A loop leucine, cradled by framework and CDR2 side chains of a nanobody, was the most distinctive residue of the site on the target, a helix-turn-helix transcriptional regulator from Coriobacteriia.

Target sequence: MDRLMTLNETCKQIGISYSKGRKLAKAGTLPFKKLGATWVIPRSVLYRELGLELPHDDEEKKYA

Starting nanobody: QVQLQESGGGLVQAGGSLRLSCAASGTISEDSFRGWYRQAPGKEREFVATIFPGGNTDYADSVKGRFTISRDNAKNTVYLQMNSLKPEDTAVYYCAVIDISRLKEPYWGQGTQVTVSS

A model of the two together, with the target as the first chain:
Amino acid sequence: MDRLMTLNETCKQIGISYSKGRKLAKAGTLPFKKLGATWVIPRSVLYRELGLELPHDDEEKKYA
Amino acid sequence: QVQLQESGGGLVQAGGSLRLSCAASGTISEDSFRGWYRQAPGKEREFVATIFPGGNTDYADSVKGRFTISRDNAKNTVYLQMNSLKPEDTAVYYCAVIDISRLKEPYWGQGTQVTVSS
């Protein structure tokens, strides 16, 4: 269930500005990696860095 | 500087409810998220719930559907409503404030004991 999240997706989920998110990515505060012109981070890595538990039930919810 | 004060812990029967509060003093950046964590004896501290700066919430699987995090920005306070409590919820509950720019420098409260008897 691990997938890449873009910086834009991450900022929208957390509710921070994209400008703030870019600073975090460039500083390495969150371990984004560049894929071409886009910053990406595995969802599991993001949740671990934030001190959160990765939800396990995303696929179950889709089937219900 | 941020200081956090938890309250609302105590002893409750299984199936019961408690509401925890976490009042913060000082300035919290608007890019901070607030959360609850818990630590049972002999175990590592584990995530319970968070409310992100934008208002989205997230929960540990073990508490989904039973616990609800909320906030009152005017009172600088977050809450954890705990329903359908189980003996395995017994732990010291800590609130935290985490600035997303300083993820390695969280502010922690002192903790409040929650004990759920069978």

All structures and effects on binding described here were computed rather than measured. Residues are numbered sequentially along each chain, not by an antibody scheme. Each design introduced substitutions into the template, the best nanobody so far, and was compared with it.

The first design changed aspartate 31 to tyrosine in CDR1, where the aspartate touched target Ile16 and formed a salt bridge with Lys20. Set against the template, its predicted binding was inferior. It could not be placed reliably on the target, perhaps because a neutral ring cannot replace the charge pairing.

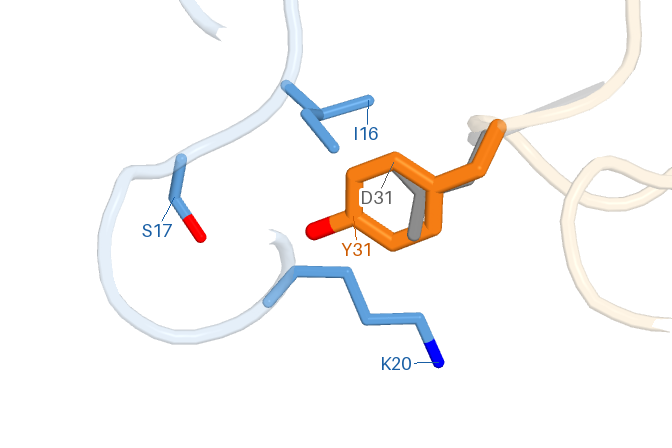
Aspartate 31 to tyrosine near target Ile16 and Lys20, with the old side chain gray, the new one orange and target residues blue. Here and below, any dashes link polar atoms that lie close in one sampled model; the text follows the consensus of the predictions, so the two can differ.

The next design combined aspartate 58 to leucine in CDR2 with serine 101 to methionine in CDR3. The original residues hydrogen-bonded to target Tyr47 and Lys20, respectively. This variant was predicted to bind far better and became the template. Leu58 lay against target Tyr47, Leu52 and Pro55, Met101 reached Lys23 and Leu24, and binder Glu30 gained a salt bridge to target Lys20. Burial of nonpolar surface probably helped, although neither substitution could be credited alone.

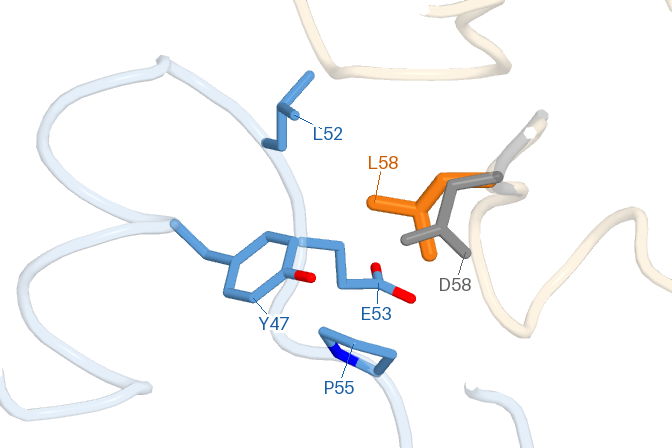
Aspartate 58 to leucine beside target Tyr47, Leu52 and Pro55.

Glycine 54 to tryptophan altered a CDR2 residue whose backbone hydrogen-bonded to that of target Ile14. Grafting it onto the template loosened the modelled grip. The tryptophan contacted target Gly15 and Ile16, hydrogen-bonding to the Gly15 backbone, but the bond to Ile14 disappeared, as did the packing of binder Pro53 there. Its bulk probably displaced the loop.

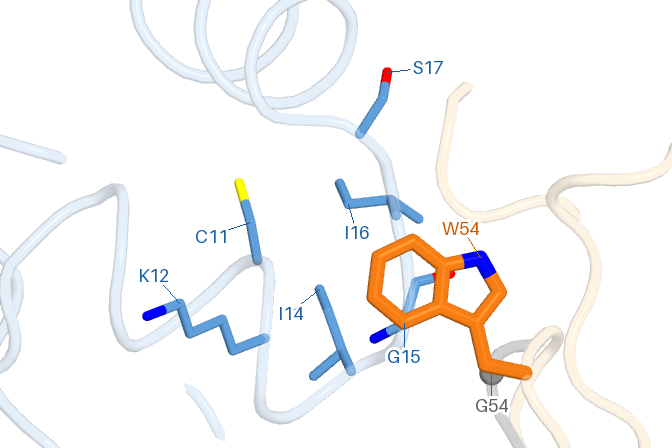
Glycine 54 to tryptophan near target Ile14, Gly15 and Ile16.

Proline 53 to leucine replaced the neighbouring residue, which rested on target Ile14. After this substitution, predicted affinity was lower. The leucine kept that contact and added a backbone hydrogen bond, but binder Ile100 lost target Leu50, suggesting a shift in how the nanobody sat.

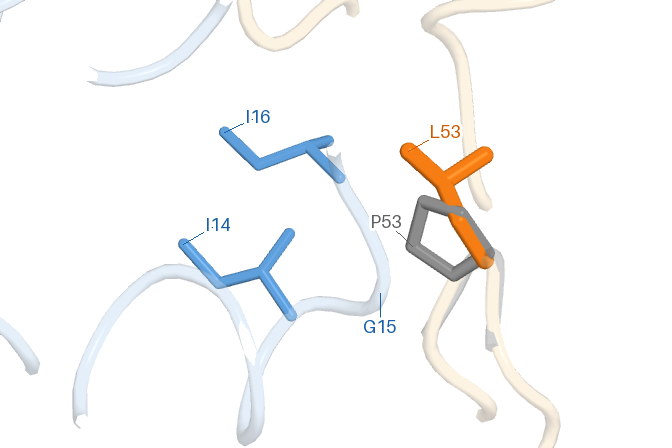
Proline 53 to leucine beside target Ile14, Gly15 and Ile16.

Leucine 58 to arginine was paired with isoleucine 100 to proline in CDR3. The leucine covered target Tyr47, Leu52 and Pro55, and the isoleucine touched Ile14, Leu24 and Leu50. Computed binding proved far inferior to the template's. Arg58 retained only target Tyr47, now with a hydrogen bond, and Pro100 only Leu24, while binder Gly54 lost its backbone bond. Stripping both hydrophobic patches was the likely cost.

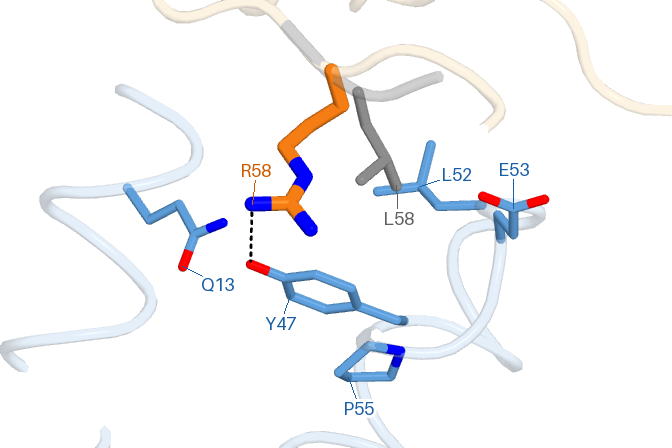
Leucine 58 to arginine near target Tyr47, Leu52 and Pro55.

Leucine 103 to isoleucine reshaped a CDR3 side chain lying against target Thr29, Leu30 and Leu50. The variant was expected to bind about as well, and the template was retained. The isoleucine touched target Glu49 instead, implying that the leucine's particular contacts were dispensable.

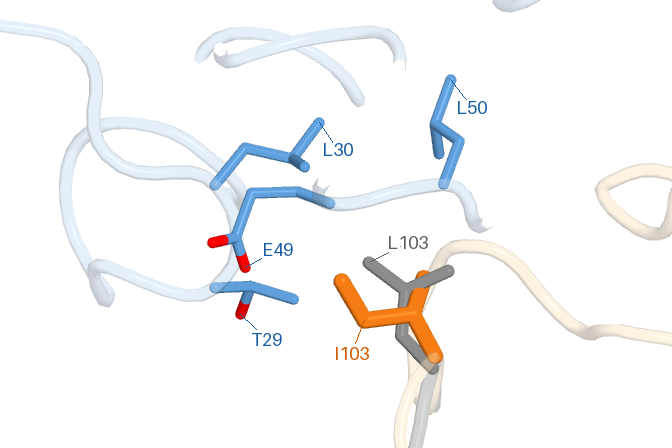
Leucine 103 to isoleucine among target Thr29, Leu30, Glu49 and Leu50.

Phenylalanine 33 to leucine in CDR1 accompanied leucine 58 to tyrosine. The former residue contacted target Leu50 and Leu52, the latter Tyr47, Leu52 and Pro55. Grafting the pair onto the template improved the predicted grip, and both were carried forward. Leu33 preserved the phenylalanine's contacts, while Tyr58 lay against target Tyr47, Leu52 and Glu53 and hydrogen-bonded to the Glu53 backbone. Combining a nonpolar ring with a hydroxyl may have suited this loop, but the substitutions were not tested separately.

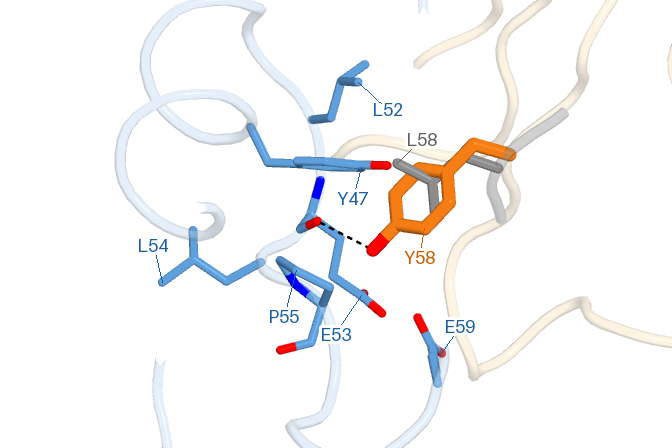
Leucine 58 to tyrosine beside target Tyr47, Leu52 and Glu53.

Another design joined glycine 54 to phenylalanine, at the backbone link to target Ile14, with isoleucine 98 to leucine, at a CDR3 residue that only grazed target Leu50. Afterwards, computed affinity was far lower. Phe54 met target Gly15 and Ile16 but lost the backbone bond. Leu98 settled on target Leu50, yet binder Leu33 and Ile100 left it, and Ile100 also left Leu24. The new packing apparently came at the expense of the old.

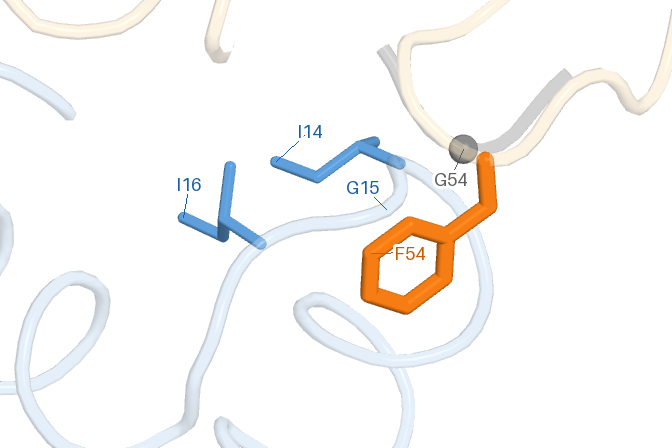
Glycine 54 to phenylalanine near target Ile14, Gly15 and Ile16.

Leucine 103 to proline removed a side chain then touching target Thr29 and Leu30. Predicted binding was indistinguishable from that of the template, which was kept. Proline reached only target Thr29, again suggesting latitude at this position.

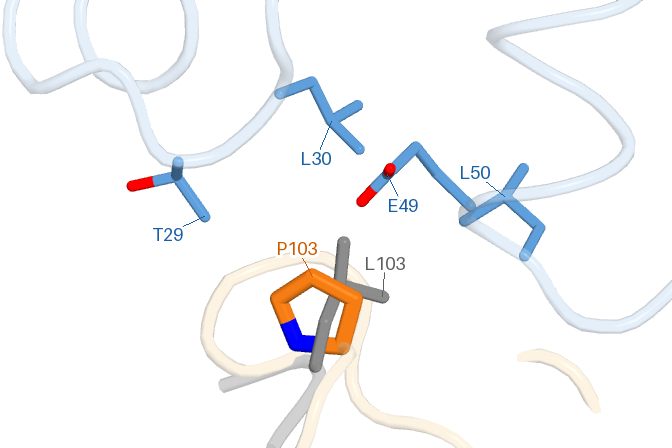
Leucine 103 to proline near target Thr29 and Leu30.

Proline 53 to isoleucine and glycine 54 to serine were introduced together. The proline rested on target Ile14 and Ile16, and the glycine bonded to the Ile14 backbone. The variant bound about as well in the model and was not adopted. Both new residues made backbone hydrogen bonds to target Ile14, Ile53 touched Ile14 and Gly15, and Ser54 also bonded to the Gln13 backbone. Serine was perhaps small enough to be accommodated.

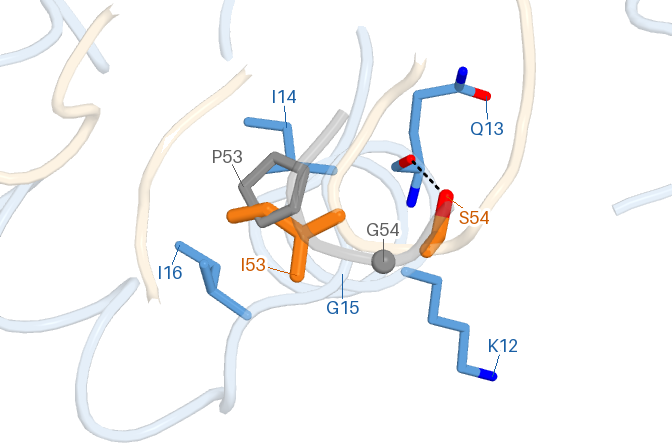
Proline 53 to isoleucine and glycine 54 to serine along target Gln13, Ile14 and Gly15.

Leucine 33 to valine and leucine 103 to serine shortened side chains contacting, respectively, target Leu50 and Leu52, and Thr29 and Leu30. Grafting them onto the template greatly loosened the predicted grip. No dependable binding geometry emerged. Reduced hydrophobic coverage was a plausible cause, although it could not be assigned to either position.

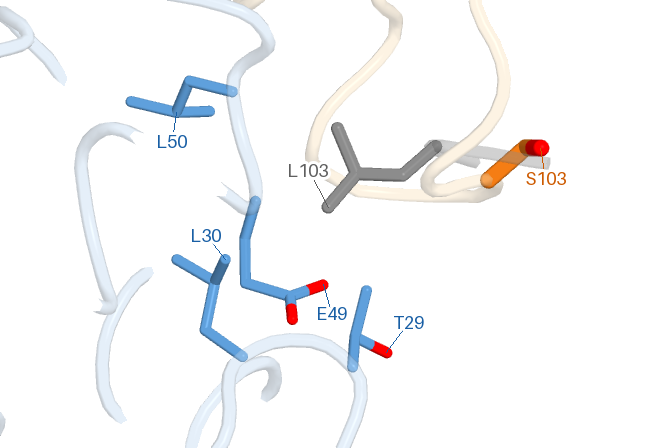
Leucine 103 to serine near target Thr29, Leu30 and Leu50.

Methionine 101 to phenylalanine changed a residue that by then touched only target Leu24. After this substitution, predicted affinity was higher, and the variant became the template. The ring kept target Leu24 and added Lys20. A broad, rigid side chain probably covered the leucine and the lysine's aliphatic stem better than flexible methionine did.

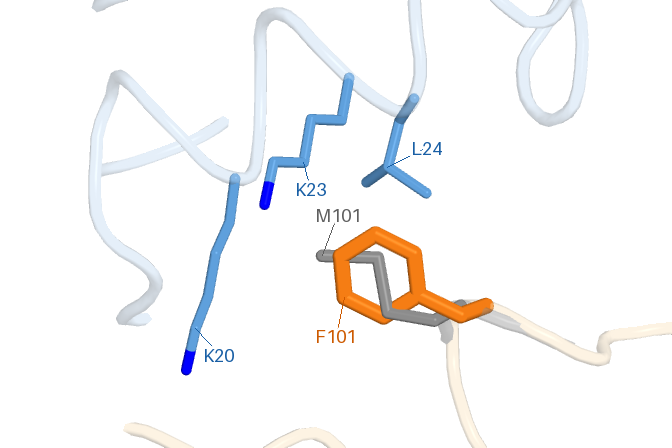
Methionine 101 to phenylalanine beside target Lys20, Lys23 and Leu24.

Isoleucine 100 to methionine was combined with leucine 103 to methionine. The isoleucine contacted target Ile14, Leu24 and Leu50, and the leucine now met Thr29, Leu30, Glu49 and Leu50. Against the template, modelled binding was far inferior. Met100 kept its predecessor's partners and added a backbone hydrogen bond to target Thr29, while Met103 retained Thr29 and Leu50. These modest differences did not explain so large a decline.

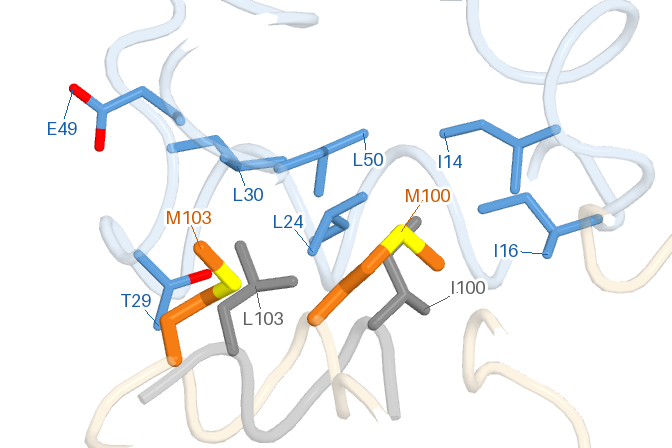
Isoleucine 100 to methionine and leucine 103 to methionine among target Ile14, Leu24, Thr29 and Leu50.

Threonine 50 to arginine and glycine 54 to proline altered CDR2 where it touched target Leu52 and bonded to Ile14, respectively. The variant was predicted to bind far worse. Its placement was uncertain, and either substitution might have been responsible: arginine brings a long, charged group to a hydrophobic contact, while proline restricts the backbone and lacks an amide hydrogen.

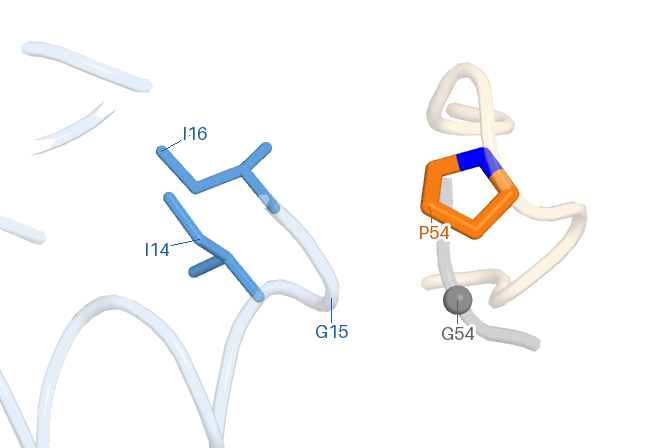
Glycine 54 to proline near target Ile14, Gly15 and Ile16.

Asparagine 56 to tyrosine, at a CDR2 residue hydrogen-bonded to the target Gln13 backbone, came with leucine 103 to glutamate, at the contact spanning target Thr29, Leu30, Glu49 and Leu50. Grafting both sharply weakened the computed grip. The model yielded no credible arrangement. Loss of the asparagine's bond or repulsion from target Glu49 could have contributed.

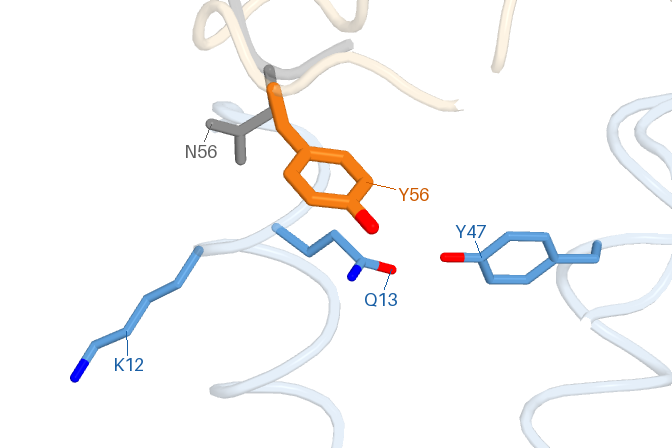
Asparagine 56 to tyrosine near target Lys12, Gln13 and Tyr47.

Glycine 54 to asparagine placed a polar side chain at the backbone link to target Ile14. After this substitution, expected affinity was lower. The link survived, and Asn54 added packing on target Ile14 and Gly15 and hydrogen bonds to the Lys12 and Gln13 backbones. However, binder Pro53 lost target Ile16, and binder Leu103 lost target Thr29. Extra hydrogen bonds apparently did not compensate for crowding the loop.

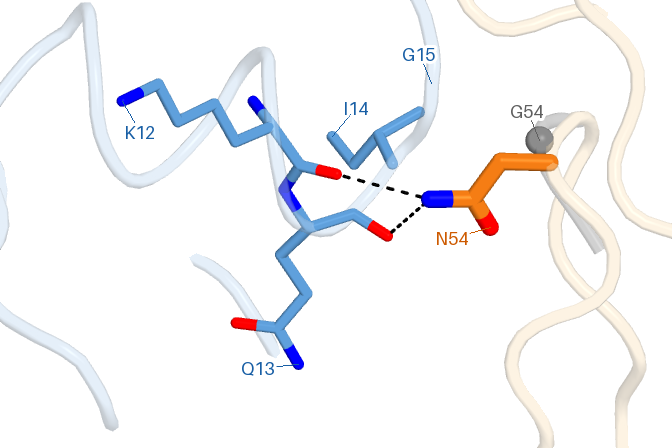
Glycine 54 to asparagine beside target Lys12, Gln13, Ile14 and Gly15.

Glutamate 30 to tryptophan and aspartate 31 to phenylalanine replaced the CDR1 acids that formed salt bridges with target Lys20. Predicted binding was far inferior to the template's. Trp30 rested on that lysine, Phe31 only brushed it and target Ile16, and binder Phe101 moved from target Lys20 to Lys23. As with tyrosine at position 31, aromatic surface seemed a poor replacement for complementary charge.

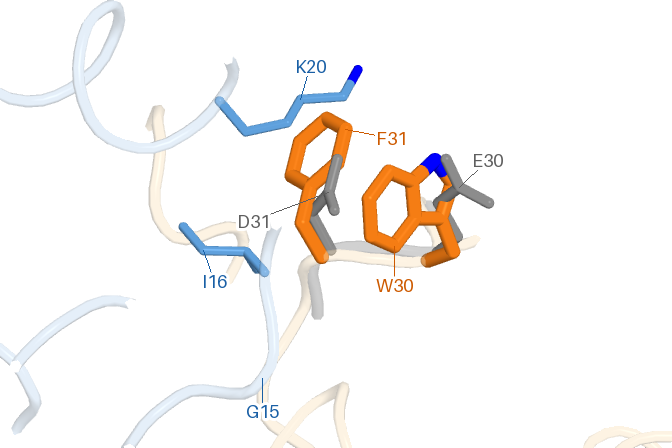
Glutamate 30 to tryptophan and aspartate 31 to phenylalanine near target Ile16 and Lys20.

The best design overall therefore carried phenylalanine 33 to leucine, aspartate 58 to tyrosine and serine 101 to phenylalanine. It was predicted to bind far better than the starting nanobody, through a confidently modelled interface.

Final sequence: QVQLQESGGGLVQAGGSLRLSCAASGTISEDSLRGWYRQAPGKEREFVATIFPGGNTYYADSVKGRFTISRDNAKNTVYLQMNSLKPEDTAVYYCAVIDIFRLKEPYWGQGTQVTVSS

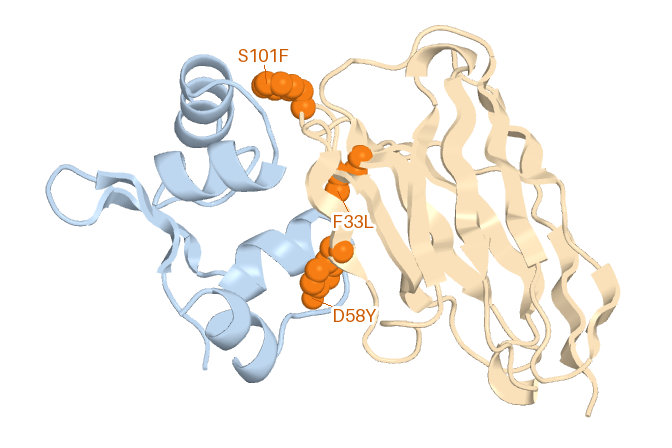
The final complex, with the target pale blue, the nanobody pale orange and side chains differing from the start as orange spheres.

The predictions favoured hydrophobic coverage of target Ile14, Leu24, Leu50 and Leu52, supplied by binder Leu33, Phe47, Thr50, Phe52, Pro53 and Ile100. They preferred phenylalanine at binder position 101, over target Lys20 and Leu24, and the best design placed tyrosine at 58, against target Tyr47 and the following loop. Around this core, they favoured acids at binder positions 30 and 31 facing target Lys20, and glycine at 54, or possibly serine alongside isoleucine at 53, to meet the target Ile14 backbone. Binder Tyr37 and Asn56 provided further hydrogen bonds to the target backbone. Position 103 tolerated leucine, isoleucine or proline. The changes to avoid, on these predictions, were residues larger than serine at 54, leucine at 53 and aromatics in place of the CDR1 acids. Replacing Ile100 or putting charged or polar groups at 50, 58 or 103 in place of hydrophobic contacts also warranted caution, although the unfavourable examples all involved paired substitutions.